Q: The target is the bacterial ATP-dependent Clp protease adapter protein.

Target sequence: MLYFDRNKNFDLLSKAIIDKELKDLFQTEKSKKYAVILHNDRFNSVEYVTKVIKDVFNYSMSKSIWLMLKAHFTGKSTLWIGSQKKAEEKKNKMISYGPDPGMVHRGAQPLQVTVEQCE

Starting binder: QLGIRFTDEEIEEFAEVFKIAVREYRDAIRSGTAPKLGEKTLRAFELMDELRKEIVAMVKERAAQ

Modelled complex:
Amino acid sequence: MLYFDRNKNFDLLSKAIIDKELKDLFQTEKSKKYAVILHNDRFNSVEYVTKVIKDVFNYSMSKSIWLMLKAHFTGKSTLWIGSQKKAEEKKNKMISYGPDPGMVHRGAQPLQVTVEQCE
Amino acid sequence: QLGIRFTDEEIEEFAEVFKIAVREYRDAIRSGTAPKLGEKTLRAFELMDELRKEIVAMVKERAAQ
Repeated sequence: MLYFDRNKNFDLLSKAIIDKELKDLFQTEKSKKYAVILHNDRFNSVEYVTKVIKDVFNYSMSKSIWLMLKAHFTGKSTLWIGSQKKAEEKKNKMISYGPDPGMVHRGAQPLQVTVEQCE
Repeated sequence: QLGIRFTDEEIEEFAEVFKIAVREYRDAIRSGTAPKLGEKTLRAFELMDELRKEIVAMVKERAAQ
């Protein structure tokens, strides 16, 4: 049944069908949710982590402090939820800030951030 | 009011994390001869207490309405 579209005239018959199938697959991919997760680290200061959260997500100071404290005391903190593409962009932006400049001599590394699929 | 508003769910989560912080502080006090608290953790306790004051004020404001 589906073969007749590909056997007759691929350019003319398949374009609308292929575009629709790709759009549907792309839309399904976009509907899944992804979390940007900050993991606790030993060396980056609470002030530095808070600043990076505030800068990347444009949150209030209080919310940024809260999210940092949650990572500190519980080990991890979900900072943001949304599309995979935007989650990866936010993760990469956080990492691009590098280690806390005041703590590099003590072994600070860039923030430990992951993107994990929600369900 | 967007920047400082916390949802009821966030307030409940804060309360649970605050209990964790209090327990960690008490355990460090009880082991006082060799606490493992670093400057980062002491600073985190200070910020946790400041945030608590802000959240309590917000909860009182909501209850007055």

A: All structures and binding changes here are computed predictions, unconfirmed by measurement.

Q: The first round is F6R+E54T. Binder F6, in a loop, lies against target S62, K63 and W66, while E54 in helix 3 hydrogen-bonds to that serine. Would the pair strengthen the grip?

A: No, the predicted grip is far weaker, and no reliable bound structure emerges. Arginine may be unwelcome beside the target's positive K63, and threonine may be too short to reach its S62. The starting binder remains the current lead.

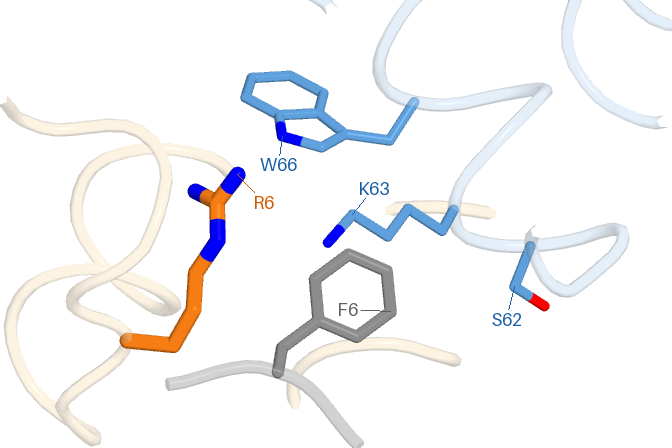
F6R on the earlier pose beside target S62, K63 and W66, with the old side chain gray, the new one orange and target residues blue. In every panel, a dashed line is a polar contact in that particular model; a bond that most other predictions lack is treated as absent in the text.

Q: Next is F6M+L47K+L51Q. Besides F6, this replaces two helix 3 leucines: L47 rests on target V46 and L69, and L51 on target W66. Does the binder bind more or less avidly?

A: Far less avidly, it is predicted, with no dependable pose, so the set is dropped. Putting charged and polar groups against a greasy surface is a plausible cause, though no single substitution can be blamed.

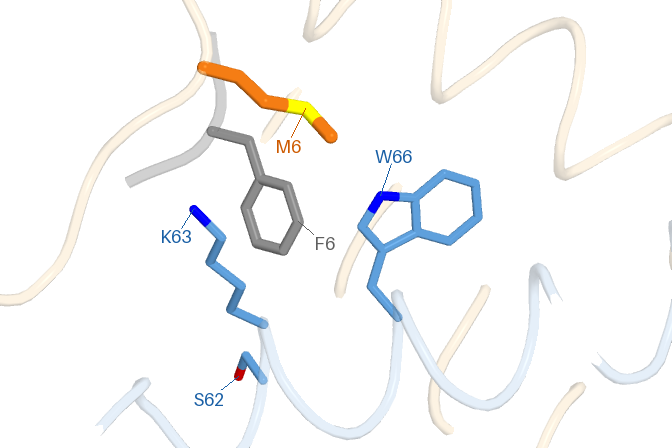
F6M, overlaid on the earlier pose, with target S62, K63 and W66.

Q: Binder A21 in helix 1 touches target F73. R43 in helix 3 contacts target V46 and forms a salt bridge with target E47, and binder L47 covers target V46 and L69. Verdict on A21E+R43K+L47I?

A: Strongly detrimental in the prediction, which leaves the binder's placement uncertain. Glutamate may press a charge against the target's F73 ring, and even the two conservative substitutions alter reach and shape. None is kept.

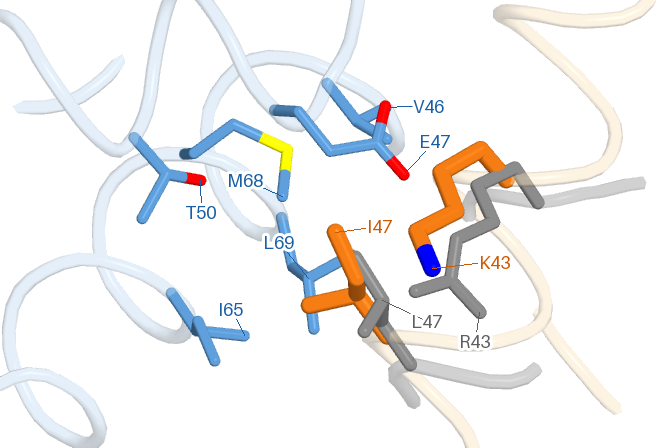
L47I and R43K on the earlier pose, near target V46, E47 and L69.

Q: Binder I20 grazes target F73 and T74, A44 sits against target H72 and F73, and F45 also meets that phenylalanine. What is I20T+A44I+F45I likely to do to binding?

A: Likely diminish it greatly. No convincing complex is predicted, and the current lead stands. Isoleucine may be too bulky for alanine's place, although the other two substitutions could contribute.

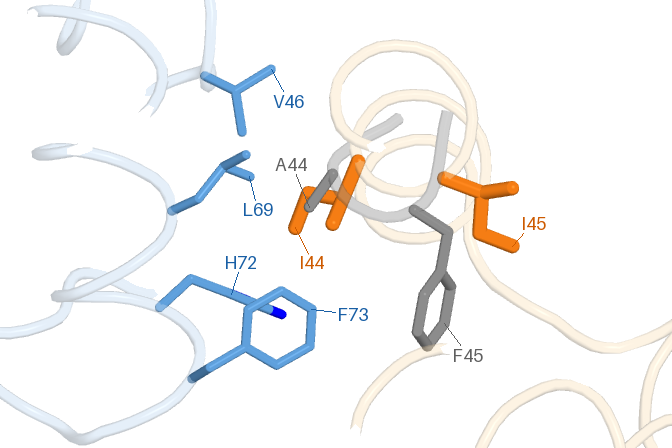
A44I and F45I with target V46, L69, H72 and F73.

Q: Binder E24, in helix 1, only brushes target F73. Does E24I raise, lower or preserve binding?

A: It raises predicted binding, and this variant becomes the current lead. Isoleucine also just brushes the ring, and binder F6 loses contact with target W66, so the contacts don't explain the gain. Removing a charge beside an aromatic surface may help.

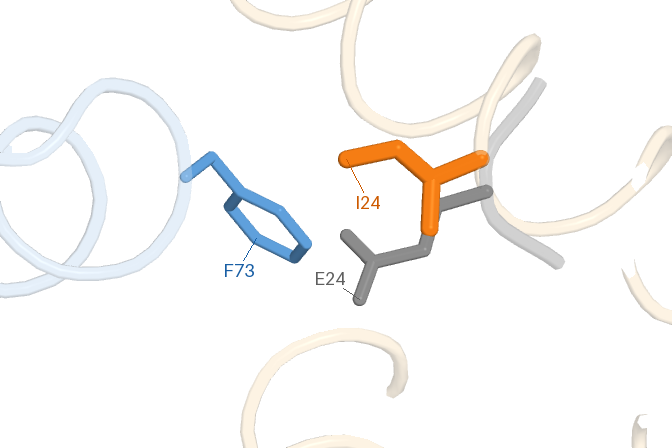
E24I beside target F73.

Q: In helix 3, binder K40 hydrogen-bonds to the backbone of target D41 and N44 and leans on target V46 and H72. Binder R43 pairs with target E47. Would K40M+R43N tighten the hold?

A: No, the computed hold is much weaker, without a trustworthy pose, and both are discarded. Methionine has no amine to donate those hydrogen bonds, and asparagine cannot form a salt bridge, so two polar anchors probably go at once.

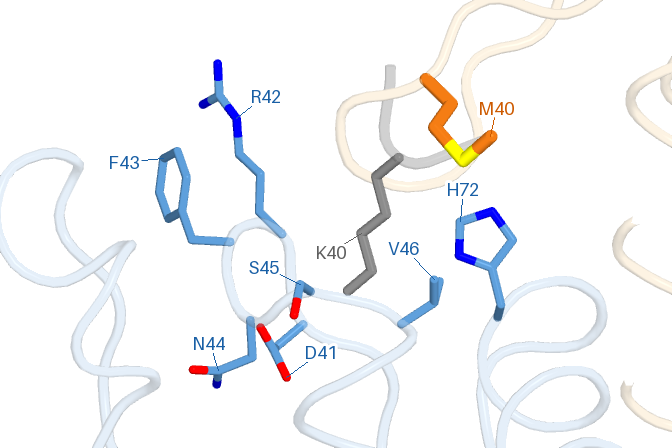
K40M placed on the earlier pose, near target D41, N44, V46 and H72.

Q: In helix 1, binder E13 lies on target W66 and K70, forming a salt bridge with the lysine, and V17 touches target W66 and T74. After E13L+V17E, is binding more or less avid?

A: Much less avid, the prediction suggests, so the current lead stays. L13 makes no lasting contact, and E17 only rests against target K70. Binder F6 and E10 pick up target W66, but that apparently cannot replace the salt bridge and valine's nonpolar fit.

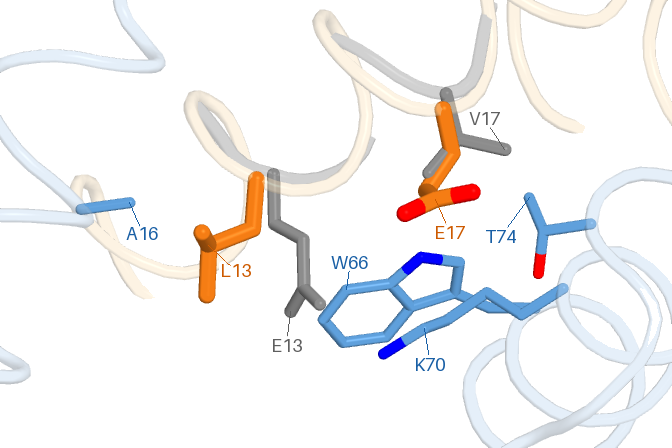
V17E and E13L near target W66, K70 and T74, with the old binder overlaid on the new pose.

Q: Binder M48, in helix 3, contacts target L69 and F73. Verdict on M48A?

A: Detrimental, as modelled, and not adopted. Alanine keeps target L69 but loses F73, and binder V17 slips off target T74. The small side chain probably leaves this hydrophobic patch underfilled.

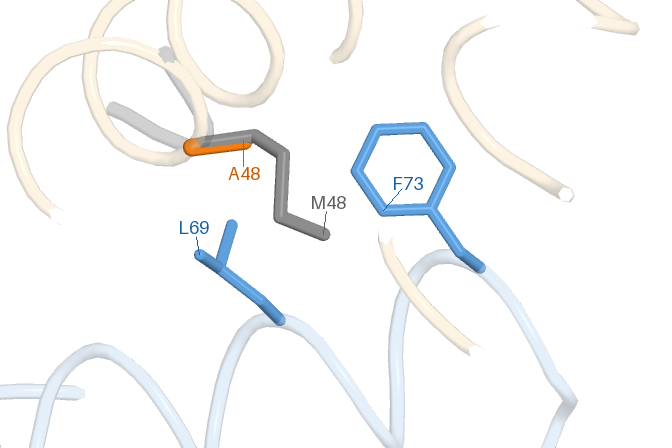
M48A with target L69 and F73.

Q: What is M48W likely to do, replacing that same methionine on target L69 and F73?

A: Likely diminish binding sharply, so methionine stays. Tryptophan keeps both contacts and adds target W66, while binder I24 settles onto target F73. The extra contacts don't account for the loss; perhaps the large, rigid ring strains the fit.

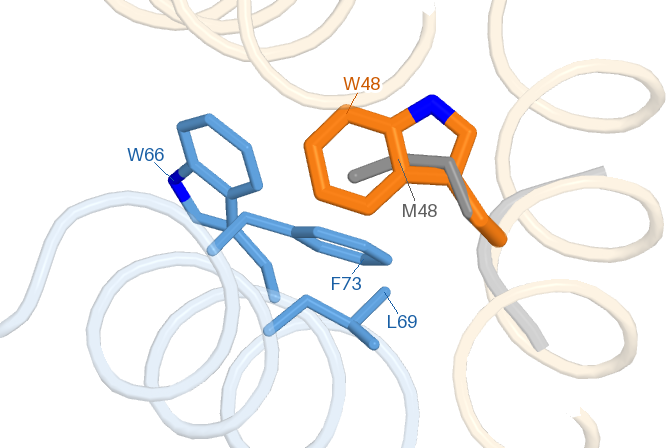
M48W with target W66, L69 and F73.

Q: Binder R43 meets target V46 and E47, and A44 nestles against target H72 and F73. Does R43N+A44M raise, lower or preserve binding?

A: It lowers predicted binding greatly, leaving no credible pose, and is set aside. Losing the salt bridge and crowding the alanine site are both plausible causes. Neither position has been changed alone, so they can't be separated.

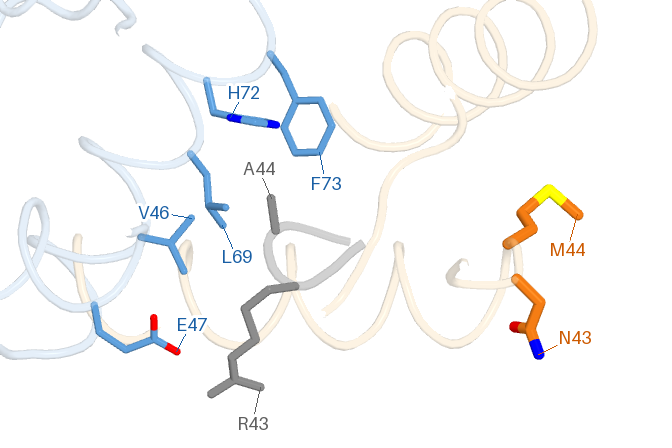
A44M and R43N on the earlier pose, near target V46, E47, H72 and F73.

Q: Binder E54 hydrogen-bonds to target S62. Would E54D strengthen the grip?

A: No, predicted binding stays roughly where it was, and the current lead keeps E54. The shorter aspartate only skims the serine, while binder F6 regains target W66. That hydrogen bond seems dispensable.

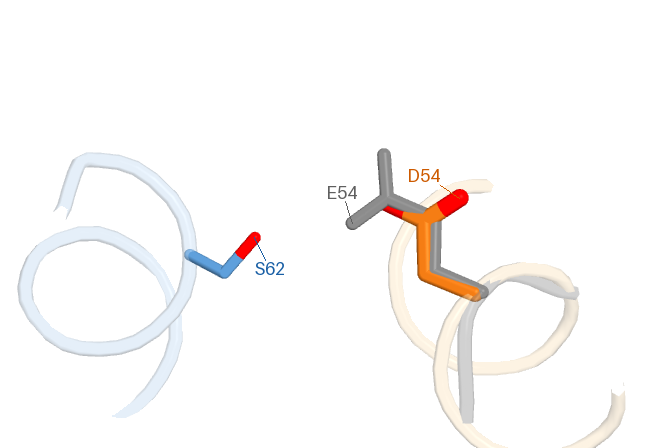
E54D beside target S62.

Q: Binder I24 sits at the very edge of target F73. After I24Y, is binding more or less avid?

A: Far less avid, by prediction, so isoleucine stays. Tyrosine finds no steady target contact, though binder F6 returns to target W66. So small a contact change hardly explains the drop, but the position may prefer a compact nonpolar side chain.

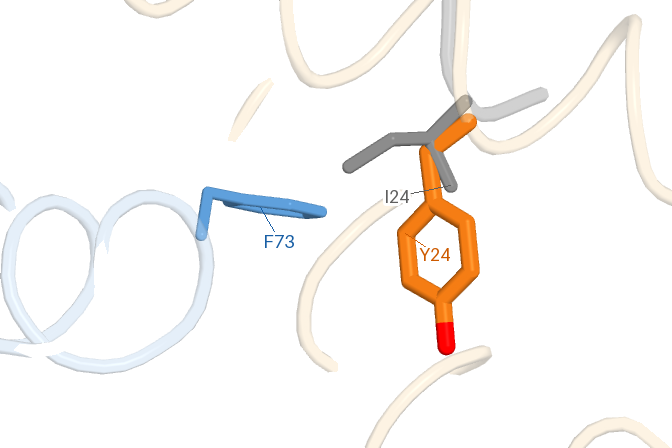
I24Y beside target F73.

Q: Binder I4 and R5, in the opening loop, and A34, in helix 2, have no steady contact with the target. Verdict on I4V+R5N+A34V?

A: Beneficial in the prediction, and all three join the current lead. V4 lightly touches target S62 and binder F6 regains target W66, while N5 and V34 make no stable contact. The loop may sit better, but the credit belongs to the set.

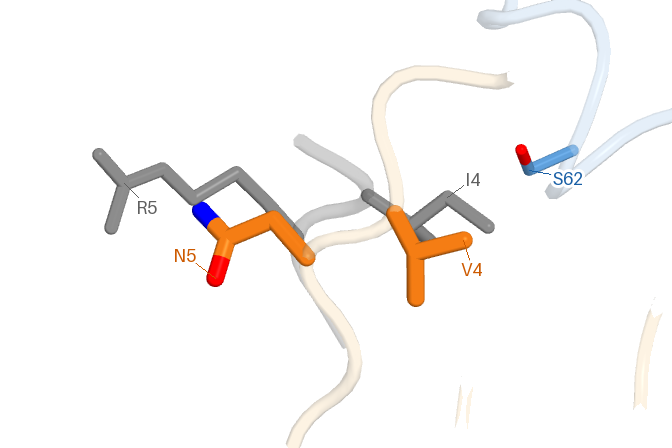
I4V and R5N near target S62.

Q: Binder F6 now lies on target S62, K63 and W66, whereas K36 in helix 2 and E39 in helix 3 make no lasting contact. What is F6L+K36E+E39D likely to do?

A: Likely nothing much, and it isn't carried forward. Leucine keeps target K63 and W66 but loses S62, which gains a backbone hydrogen bond from binder N5. The other two still make no steady contact. Position 6 apparently need not be aromatic, at least in this combination.

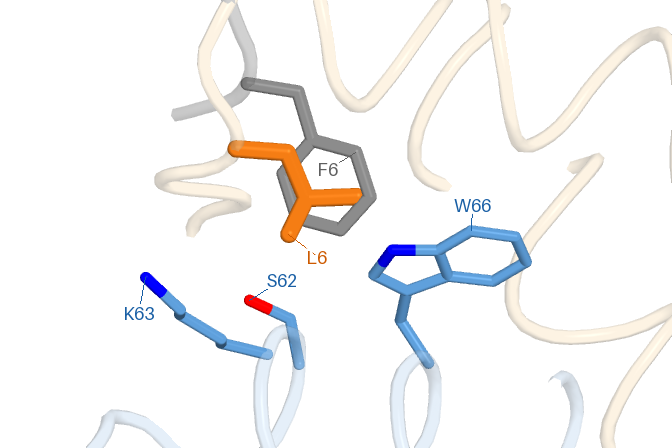
F6L with target S62, K63 and W66.

Q: Binder E13 rests on target W66 and K70 and pairs with the lysine's charge. Does E13D raise, lower or preserve binding?

A: It lowers computed binding, so glutamate stays. Aspartate retains the salt bridge and the contact with target W66, but no longer lies along K70. Glutamate's extra methylene seems to matter, beyond its charge.

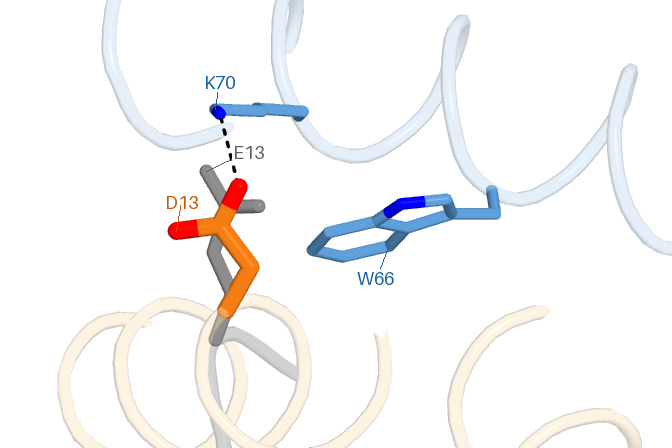
E13D with target W66 and K70.

Q: Binder F45 touches target F73, M48 touches target L69 and F73, and E61 has no steady partner. Would F45I+M48A+E61R strengthen the grip?

A: No, predicted binding is about level, and the current lead stands. I45 holds target F73, A48 keeps only target L69, and R61 stays free. Binder V17, I20 and I24 close onto target F73, while contacts fade between binder F6, E13 and V17 and target K63, K70 and T74, respectively. M48A alone was unfavorable, so this repacking may compensate for it.

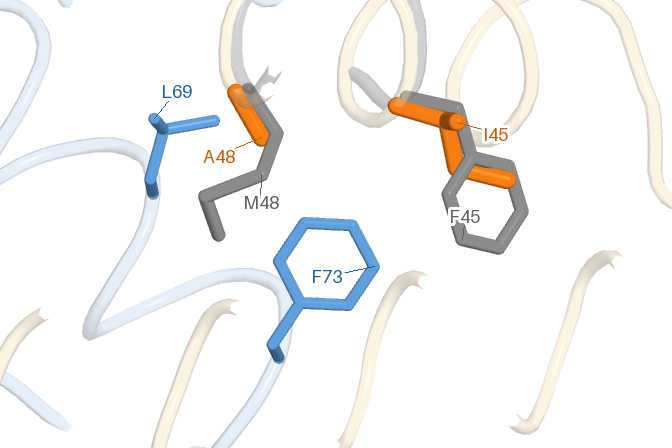
M48A and F45I with target L69 and F73.

Q: Binder G3, in the opening loop, grazes target S62, and R52 in helix 3 makes no steady contact. After G3E+R52H, is binding more or less avid?

A: More avid, it is predicted, and both enter the current lead. E3 forms a backbone hydrogen bond with target S62, and binder L2 now lies against target M61 and I65. H52 has no stable partner. Replacing flexible glycine may steady the loop, though the two substitutions aren't isolated.

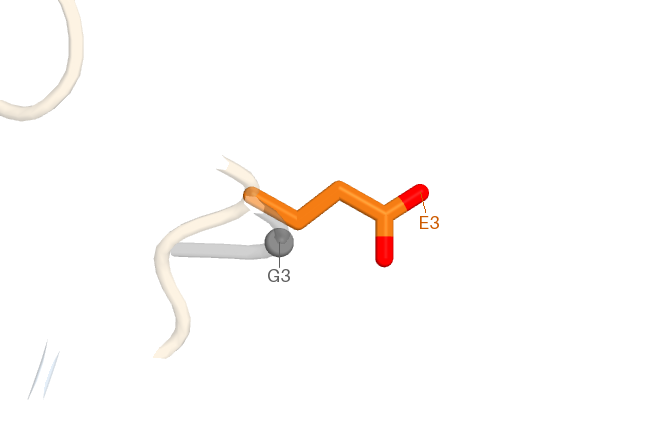
G3E in close-up, with no target residue near enough to be drawn.

Q: Binder F14, in helix 1, sits against target W66. Verdict on F14L?

A: Strongly detrimental, as computed, so phenylalanine stays. Leucine still touches the tryptophan. Binder V17 gains target F73 and L51 gains target S62, but binder E13 stops lying along target K70 and L47 leaves target L69. The larger ring may keep both helices properly seated.

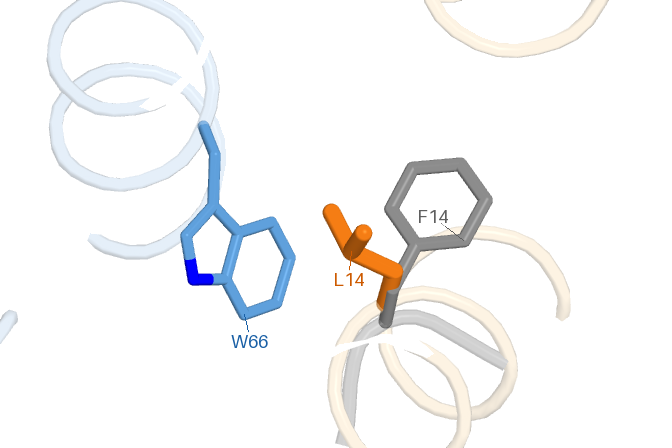
F14L beside target W66.

Q: Which design is best overall?

A: The one carrying G3E+I4V+R5N+E24I+A34V+R52H. It is predicted to bind far better than the start, with a confidently modelled interface.

Final binder: QLEVNFTDEEIEEFAEVFKIAVRIYRDAIRSGTVPKLGEKTLRAFELMDELHKEIVAMVKERAAQ

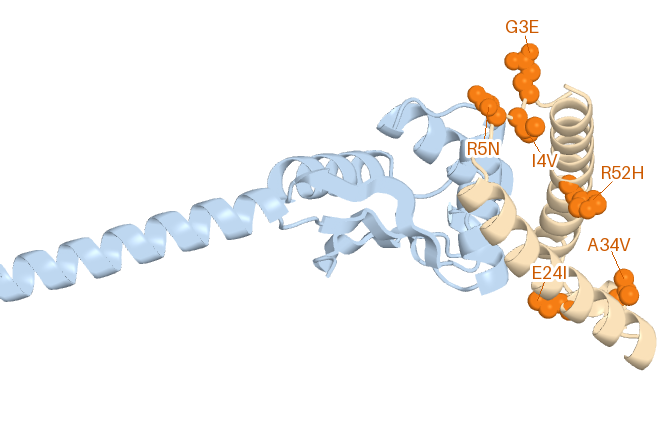
The final complex, with the target pale blue, the binder pale orange and side chains that differ from the start as orange spheres.

Q: What does this target want from a binder?

A: The predictions favor a closely fitted nonpolar face over target W66, L69 and F73. Single substitutions support phenylalanine at binder position 14, methionine at 48 and isoleucine at 24. Combined substitutions suggest, less firmly, keeping V17, L47 and L51 hydrophobic and A21 and A44 small.

Around that face, they favor binder E13 reaching target K70 and, again from combined changes, K40 bonding to the target's D41 and N44 backbone and R43 pairing with target E47. The gains come from the periphery, including an opening loop that meets target M61, S62 and I65. Binder positions 6, 45 and 54 allow similar side chains in some settings.

The predictions argue against adding charge to the nonpolar face, shortening or neutralizing the charged anchors, and placing bulky rings at binder positions 24 or 48, even when a ring adds contacts.